The target is bleomycin resistance protein.

Target sequence: MVDHATPNLPSRDLDATVAFYDALGFEVGFHDPGWLVLQRGTLVLEFFPDPGMDPASSAASCCLRVDDLDGLYAVCAGAGIEETHLGWPRRHPPQVEDSGMRIAYVVDLDGNLLRLVQNPELED

Starting binder sequence: GLTEREKIEKELEKFMSIVYKEKLSEETARELFEEFLQENFPESEYDLARELFEDQMRIYARYGV

Structure prediction before any mutation:
């Protein structure tokens, strides 16, 4: 295991979070009543219960930097996440931002913002 | 039927669609929202509509790079 950092996001209901992210290809790495670890390849997300949180006012976010943004976004669409501009959960299709990066967005069932960022191609 | 909140959210989604598609600055979005509010809602709904709009602006502020 190499040194790394992981996002820690709030969840109103850890079991519901497992189901939401399972549809996106995440598997449970650890799960008890106070702590959830989800993994998808090298992506790791951690969650802790916050049953009183208000999704409308969440400031929680993280980046998922991936080699296959279009594939991940298609998984989000196939999971039934609505493409819309208000509410949660929802998704926004990939677009090129001012930085030049291609980014799509998912707001999860608890209002957490996931930035799905296309990894740039490597050149030798 | 839709509740008062649900009716407001339906109209607000239309406005937010423009905000995201045009990549409006927060300042511009707030200015245009006040015009949108006056055109699409009775005054009795203004407080709730503004509250819901500001919730969406907090999320919007975190979009982009």
């Amino acid at each position: 295991m190499v040194d790394h950092a992981t996002p820690n996001l709030p969840s109103r209901d850890l079991d519901a979070t497992v189901a939401f992210y399972d549809a996106l290809g995440f598997e449970v790495g650890f799960h008890d009543p106070g702590w959830l670890v989800l993994q998808r390849g090298t992506l790791v997300l951690e969650f802790f219960p916050d049953p009183g949180m208000d999704p409308a006012s969440s400031a929680a976010s993280c980046c998922l930097r991936v080699d296959d943004l279009d594939g991940l976004y298609a998984v989000c669409a196939g999971a039934g996440i609505e493409e819309t501009h208000l509410g949660w959960p929802r998704r926004h299709p990939p677009q090129v931002e001012d930085s030049g990066m291609r980014i799509a967005y998912v707001v999860d069932l608890d209002g957490n913002l996931l930035r799905l960022v296309q990894n740039p191609e490597l050149e030798d | 039927g839709l509740t008062e909140r649900e009716k407001i959210e339906k109209e607000l989604e239309k406005f937010m669609s423009i905000v995201y598609k045009e990549k409006l600055s927060e300042e511009t979005a707030r200015e245009l929202f006040e015009e949108f509010l006056q055109e699409n809602f009775p005054e009795s709904e203004y407080d709730l509509a503004r509250e819901l709009f500001e919730d969406q602006m907090r999320i919007y502020a975190r979009y982009g790079v």

Nothing here is measured in a lab: every structure and every effect is a computed prediction.

## V65I

The binder's last residue, Val65, rests against target Glu97, Ser99 and Ile103. True or false: the V65I candidate binds less tightly than the reference, the best design so far, which for now is the starting binder.

True, it is predicted to bind less tightly. No reliable bound arrangement emerges, so contacts cannot explain the cost of the extra carbon.

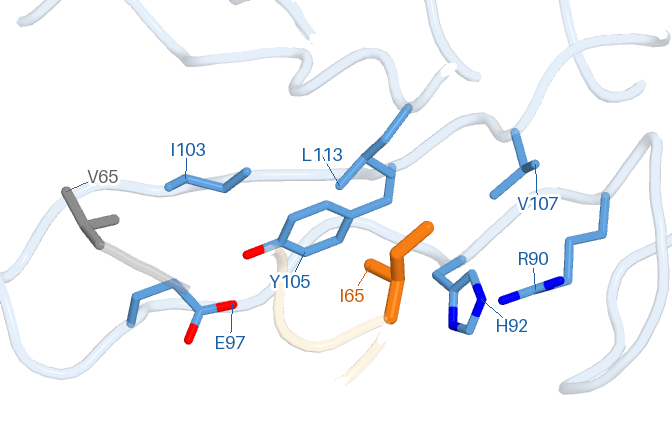
V65I is overlaid on the reference pose near target Glu97, Ile103 and Tyr105, with the old side chain gray, the new one orange and target residues blue. In every panel, a dashed line is a polar contact in that particular model; only those that persist from model to model count as bonds in the text.

## R58Q

Binder Arg58, in helix 3, only grazes target Ala56 and Ser57. I'm worried R58Q might wreck binding. Should I be?

Yes, binding is predicted to worsen, and the reference stays. The candidate's placement is uncertain, and arginine's faint contacts offer no explanation.

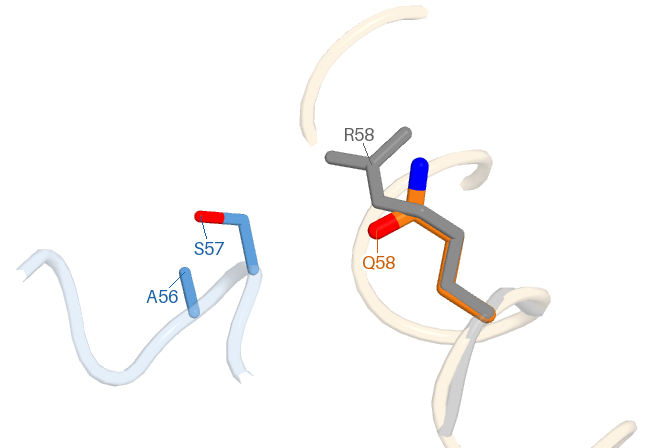
R58Q is overlaid on the reference pose beside target Ala56 and Ser57.

## S17A

Binder Ser17, in helix 1, lies against target His85. Does S17A leave affinity intact?

Yes, predicted affinity is about the same, and the mutation is not kept. Alanine also meets His85, suggesting that the hydroxyl adds little in this design.

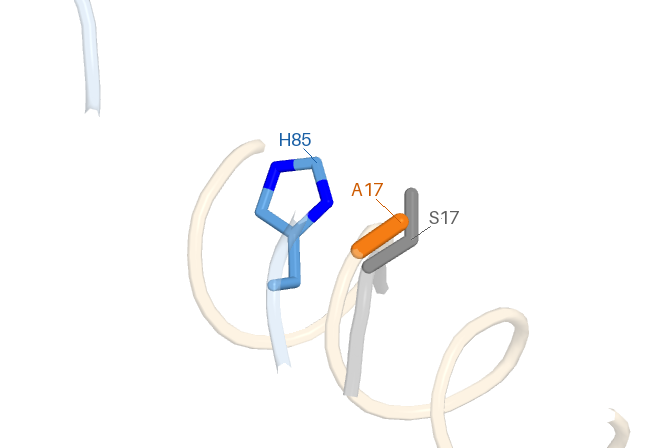
S17A is shown with target His85.

## Y63H

Binder Tyr63, in helix 3, hydrogen-bonds to target His92 and nestles against it, Tyr105 and Leu113. True or false: Y63H weakens binding.

True, modelled binding is weaker, so tyrosine stays. The candidate cannot be placed with confidence; perhaps a smaller, more polar ring covers this partly hydrophobic patch poorly.

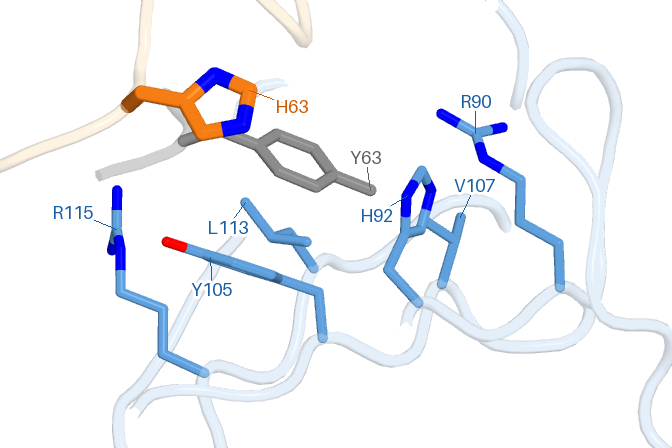
Y63H is overlaid on the reference pose near target His92, Tyr105 and Leu113.

## S17G

S17G removes the binder serine side chain that touches target His85. Should I worry about binding?

No, the prediction leaves binding roughly unchanged, and the reference stands. Glycine hardly reaches His85, so this contact seems dispensable in the starting design.

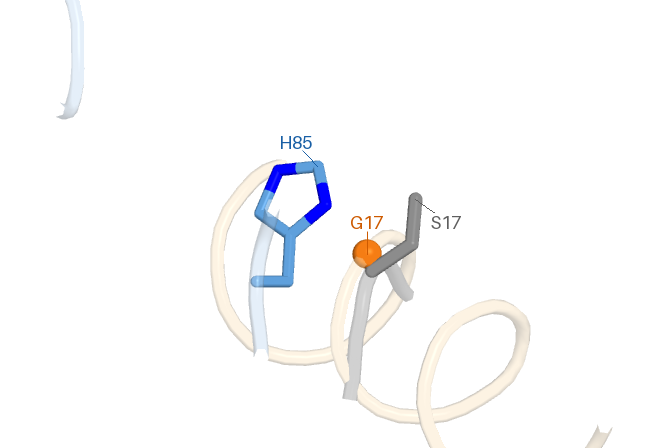
S17G is shown with target His85.

## M16G, Y20F and K23R

Binder Met16 and Tyr20 lean on target His85, and Tyr20 also touches His92 and hydrogen-bonds to Arg90. In a binder loop, Lys23 forms a salt bridge with target Glu97 and a hydrogen bond to the Val96 backbone. Do M16G, Y20F and K23R together leave affinity intact?

No, predicted affinity drops, and none is kept. There is no dependable complex to inspect. Lost methionine packing, a helix loosened by glycine, the missing hydroxyl or arginine's different shape could each contribute.

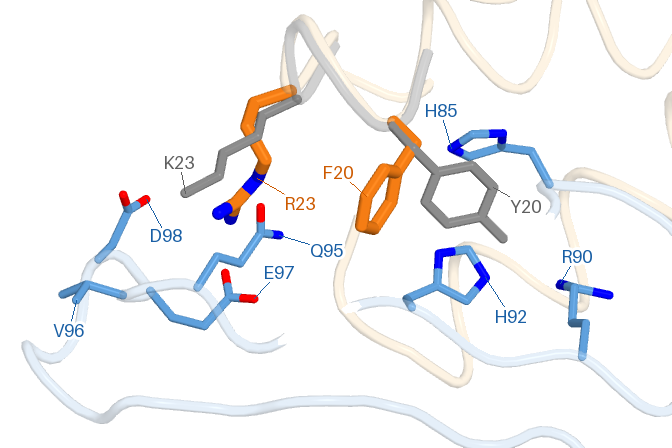
K23R and Y20F are overlaid on the reference pose near target His85, Arg90, His92 and Glu97.

## Q56M

Binder Gln56, in helix 3, sits against target Leu86. True or false: the Q56M candidate binds less tightly than the reference.

True, by prediction, and it is set aside. Methionine would seem a natural neighbor for leucine, but without a trustworthy pose the loss goes unexplained.

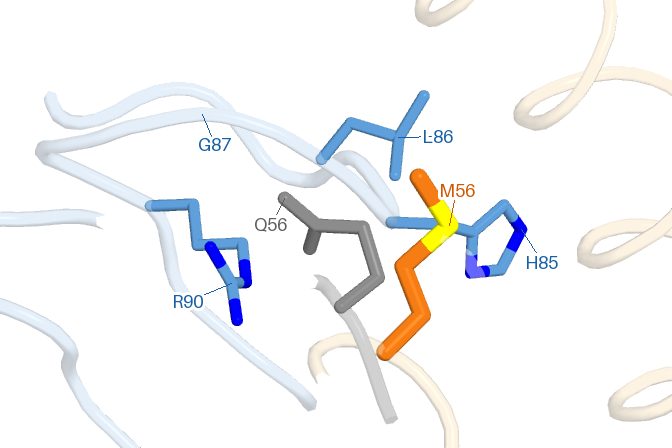
Q56M is shown with target His85, Leu86, Gly87 and Arg90.

## L12G, R62P and Y63R

Binder Leu12 touches target Leu86, while binder Tyr63 engages His92, Tyr105 and Leu113. Binder Arg62 lies on target Ala59 and Leu113, with hydrogen bonds to the Ala59 backbone, Ser61 and, through its own backbone, Arg115. I'm worried about combining L12G, R62P and Y63R. Should I be?

Yes, binding is expected to worsen, so the reference stays. No clear binding mode appears. Glycine and proline can destabilize helices, and arginine replaces an aromatic ring with a charge, but no single mutation can be blamed.

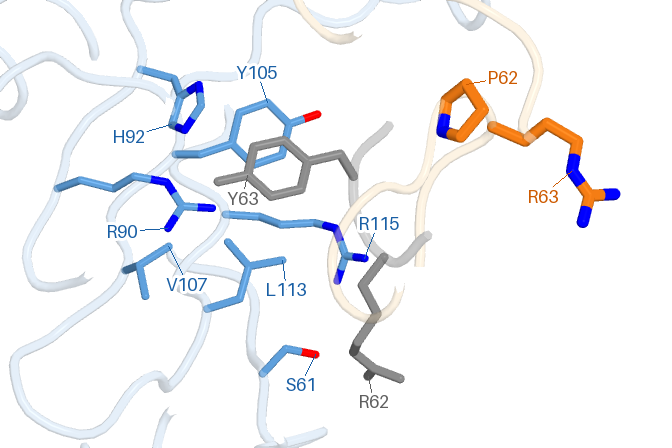
Y63R and R62P are overlaid on the reference pose near target Ser61, His92, Leu113 and Arg115.

## E13D, Q56N and R58Q

Binder Glu13, in helix 1, hydrogen-bonds to target Thr84 and His85 and presses against His85 and Leu86. Binder Gln56 also touches Leu86, and Arg58 skims target Ala56 and Ser57. Do E13D, Q56N and R58Q leave affinity unchanged?

No, predicted affinity actually increases, and this candidate becomes the reference. The binder shifts: Asp13 hydrogen-bonds to the His85 backbone, Asn56 keeps Leu86 and bonds to the target's Gly87 backbone, and Gln58 meets Ala56 and bonds to Ser57. Binder Ile59 reaches target Trp88, and binder Tyr63 finds the backbone of target Ser58 and Ala59. Meanwhile, binder Lys23 loses its salt bridge, and Arg62 its bonds to target Ala59 and Arg115.

Shorter side chains may let the helices settle differently against the target's loops. Credit belongs to the combination, especially since R58Q alone is unfavorable.

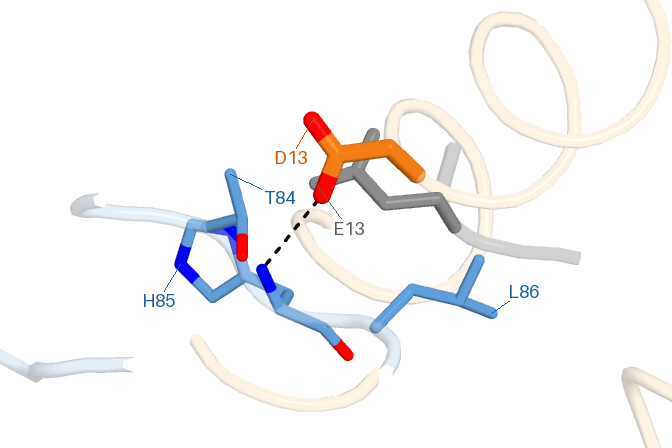
E13D is shown with target Thr84, His85 and Leu86.

## Y63F

Binder Tyr63 now hydrogen-bonds to the backbone of target Ser58, Ala59 and Ala60, and contacts Ala59, Ser61 and Leu113. True or false: Y63F loosens binding.

False; it is predicted to bind more tightly and becomes the reference. Phe63 keeps the packing without the hydrogen bonds, while binder Val65 leaves target His92. The ring seems to be what matters, and the hydroxyl's bonds may not repay the cost of shedding water.

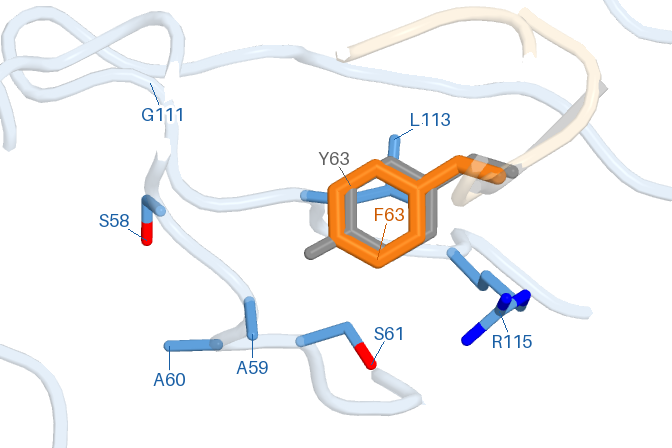
Y63F is shown with target Ser58, Ala59, Ala60, Ser61 and Leu113.

## Y20F

Binder Tyr20 now rests on target His85 and His92. Should I worry that Y20F might harm binding?

Yes, computed binding worsens, so tyrosine remains. Phe20 touches both histidines, binder Asp13 gains a hydrogen bond to His85, and binder Val65 meets target Leu113. These contacts do not explain the decline.

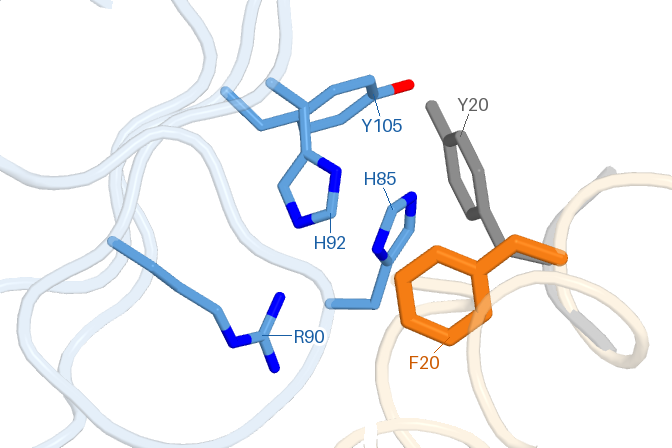
Y20F is shown with target His85, Arg90, His92 and Tyr105.

## R62M

Binder Arg62 runs along target Ser57, Ser58 and Ala59, hydrogen-bonding to the Ser58 backbone. Does R62M leave affinity intact?

No, predicted affinity drops sharply, and arginine stays. The candidate has no convincing position on the target. Methionine is long but lacks arginine's charge and hydrogen-bond donors, which this loop probably favors.

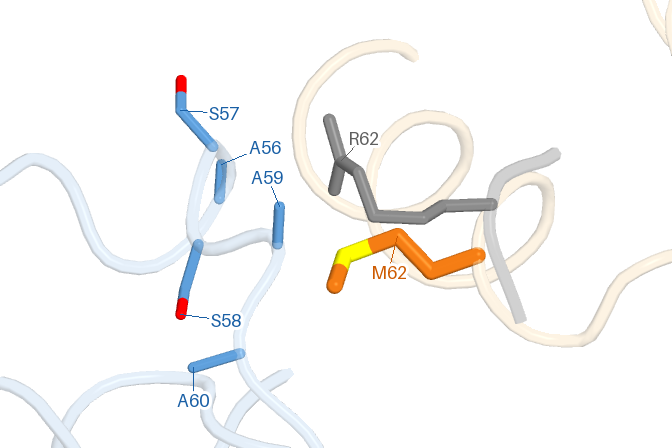
R62M is overlaid on the reference pose beside target Ser57, Ser58 and Ala59.

## I59F

Binder Ile59, in helix 3, contacts target Ala56 and Trp88. True or false: the I59F candidate binds less tightly than the reference.

False; modelled binding is tighter, and I59F is carried forward. Phe59 lies against Val107 and Gly111 in the target's strands, where the larger ring plausibly covers nonpolar surface beyond isoleucine's reach. Binder Asp13 also gains hydrogen bonds to target Thr84 and His85 and contact with Leu86.

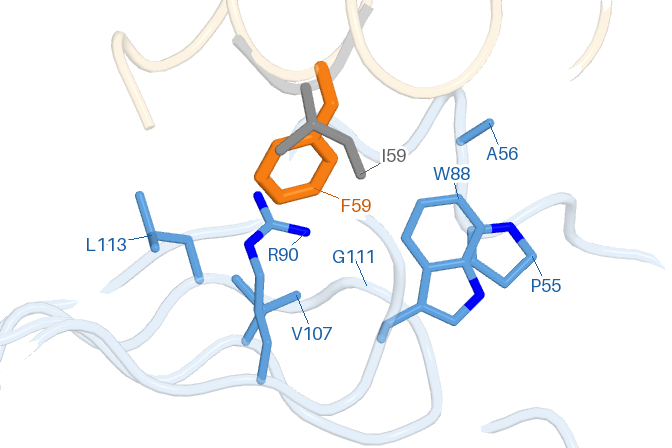
I59F is shown with target Ala56, Trp88, Val107 and Gly111.

## N56A, F59S and R62I

Binder Asn56 engages target Leu86 and Gly87, Phe59 covers Val107 and Gly111, and Arg62 follows Ser57 through Ala59. I'm worried N56A, F59S and R62I might spoil binding. Should I be?

Yes, binding is predicted to weaken, and the reference holds. Ala56 of the binder scarcely reaches Leu86, Ser59 hydrogen-bonds to target Arg90, and Ile62 touches Ser57 and Ala59 without bonding to Ser58. Other contacts come and go, and the binder's Lys23 salt bridge, present again in the reference, is lost. Losing the ring and the backbone bonds probably matters, though the effects cannot be separated.

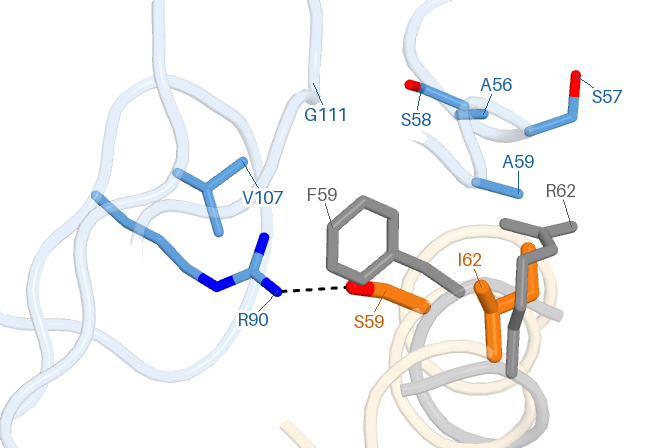
R62I and F59S are shown with target Ser57, Ala59, Arg90 and Val107.

## Q58H

Binder Gln58 sits against target Ala56. Does Q58H leave affinity intact?

No, computed affinity falls, so glutamine stays. Histidine only brushes Ala56, and binder Lys23 and Val65 lose their links to target Glu97 and His92, respectively. A rigid ring may follow this loop less easily than glutamine does.

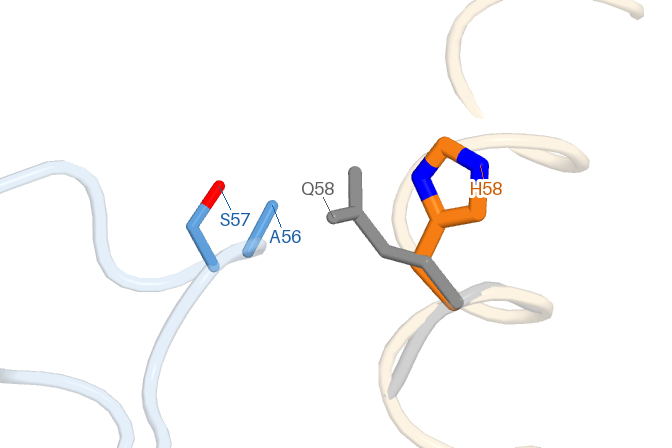
Q58H is shown with target Ala56 and Ser57.

## S17A on the current reference

Binder Ser17 still touches target His85. True or false: S17A now weakens binding.

True, predicted binding is weaker, and serine stays. Alanine keeps the His85 contact, but binder Glu9 leaves target Leu86, Asp13 loses its bond to Thr84, and Lys23 loses its salt bridge. Since the same mutation is neutral in the starting design, the rearranged interface may be more sensitive here.

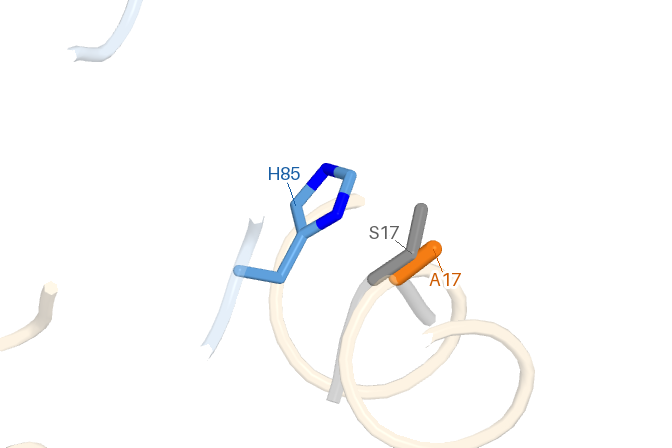
S17A is shown beside target His85.

## What does this target want from a binder?

The best design carries E13D, Q56N, R58Q, I59F and Y63F. It is predicted to bind far better than the start, with a confidently modelled interface.

Final binder sequence: GLTEREKIEKELDKFMSIVYKEKLSEETARELFEEFLQENFPESEYDLARELFEDNMQFYARFGV

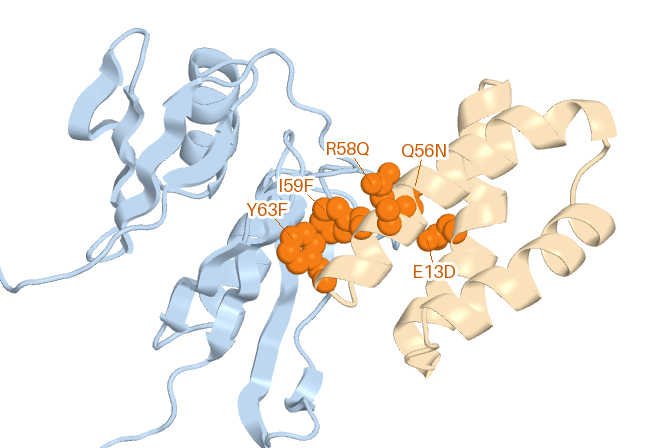
The whole final complex shows the target in pale blue, the binder in pale orange and the side chains that differ from the start as orange spheres.

The predictions favor aromatic, nonpolar side chains against the target's strands: binder Phe59 on Val107 and Gly111, and Phe63 on Ser61, Leu113 and the adjoining loop. Along the target's loops they favor polar side chains that bond to backbone: binder Asp13 to His85, Asn56 to Gly87, and Arg62 to Ser58. The gain from Asp13, Asn56 and Gln58 is seen only as a group.

Helix 1 cradles target His85 and Leu86 through Glu9, Leu12, Met16, Ser17 and Tyr20. Binder Lys23 pairs with target Glu97, and binder Val65 covers His92, Tyr105 and Leu113.

The predictions argue most strongly against methionine at binder position 62, and also against phenylalanine at 20, histidine at 58 and, in the final design, alanine at 17. In the starting design, they disfavor histidine at 63, methionine at 56 and isoleucine at 65, though such preferences can change once the binder shifts.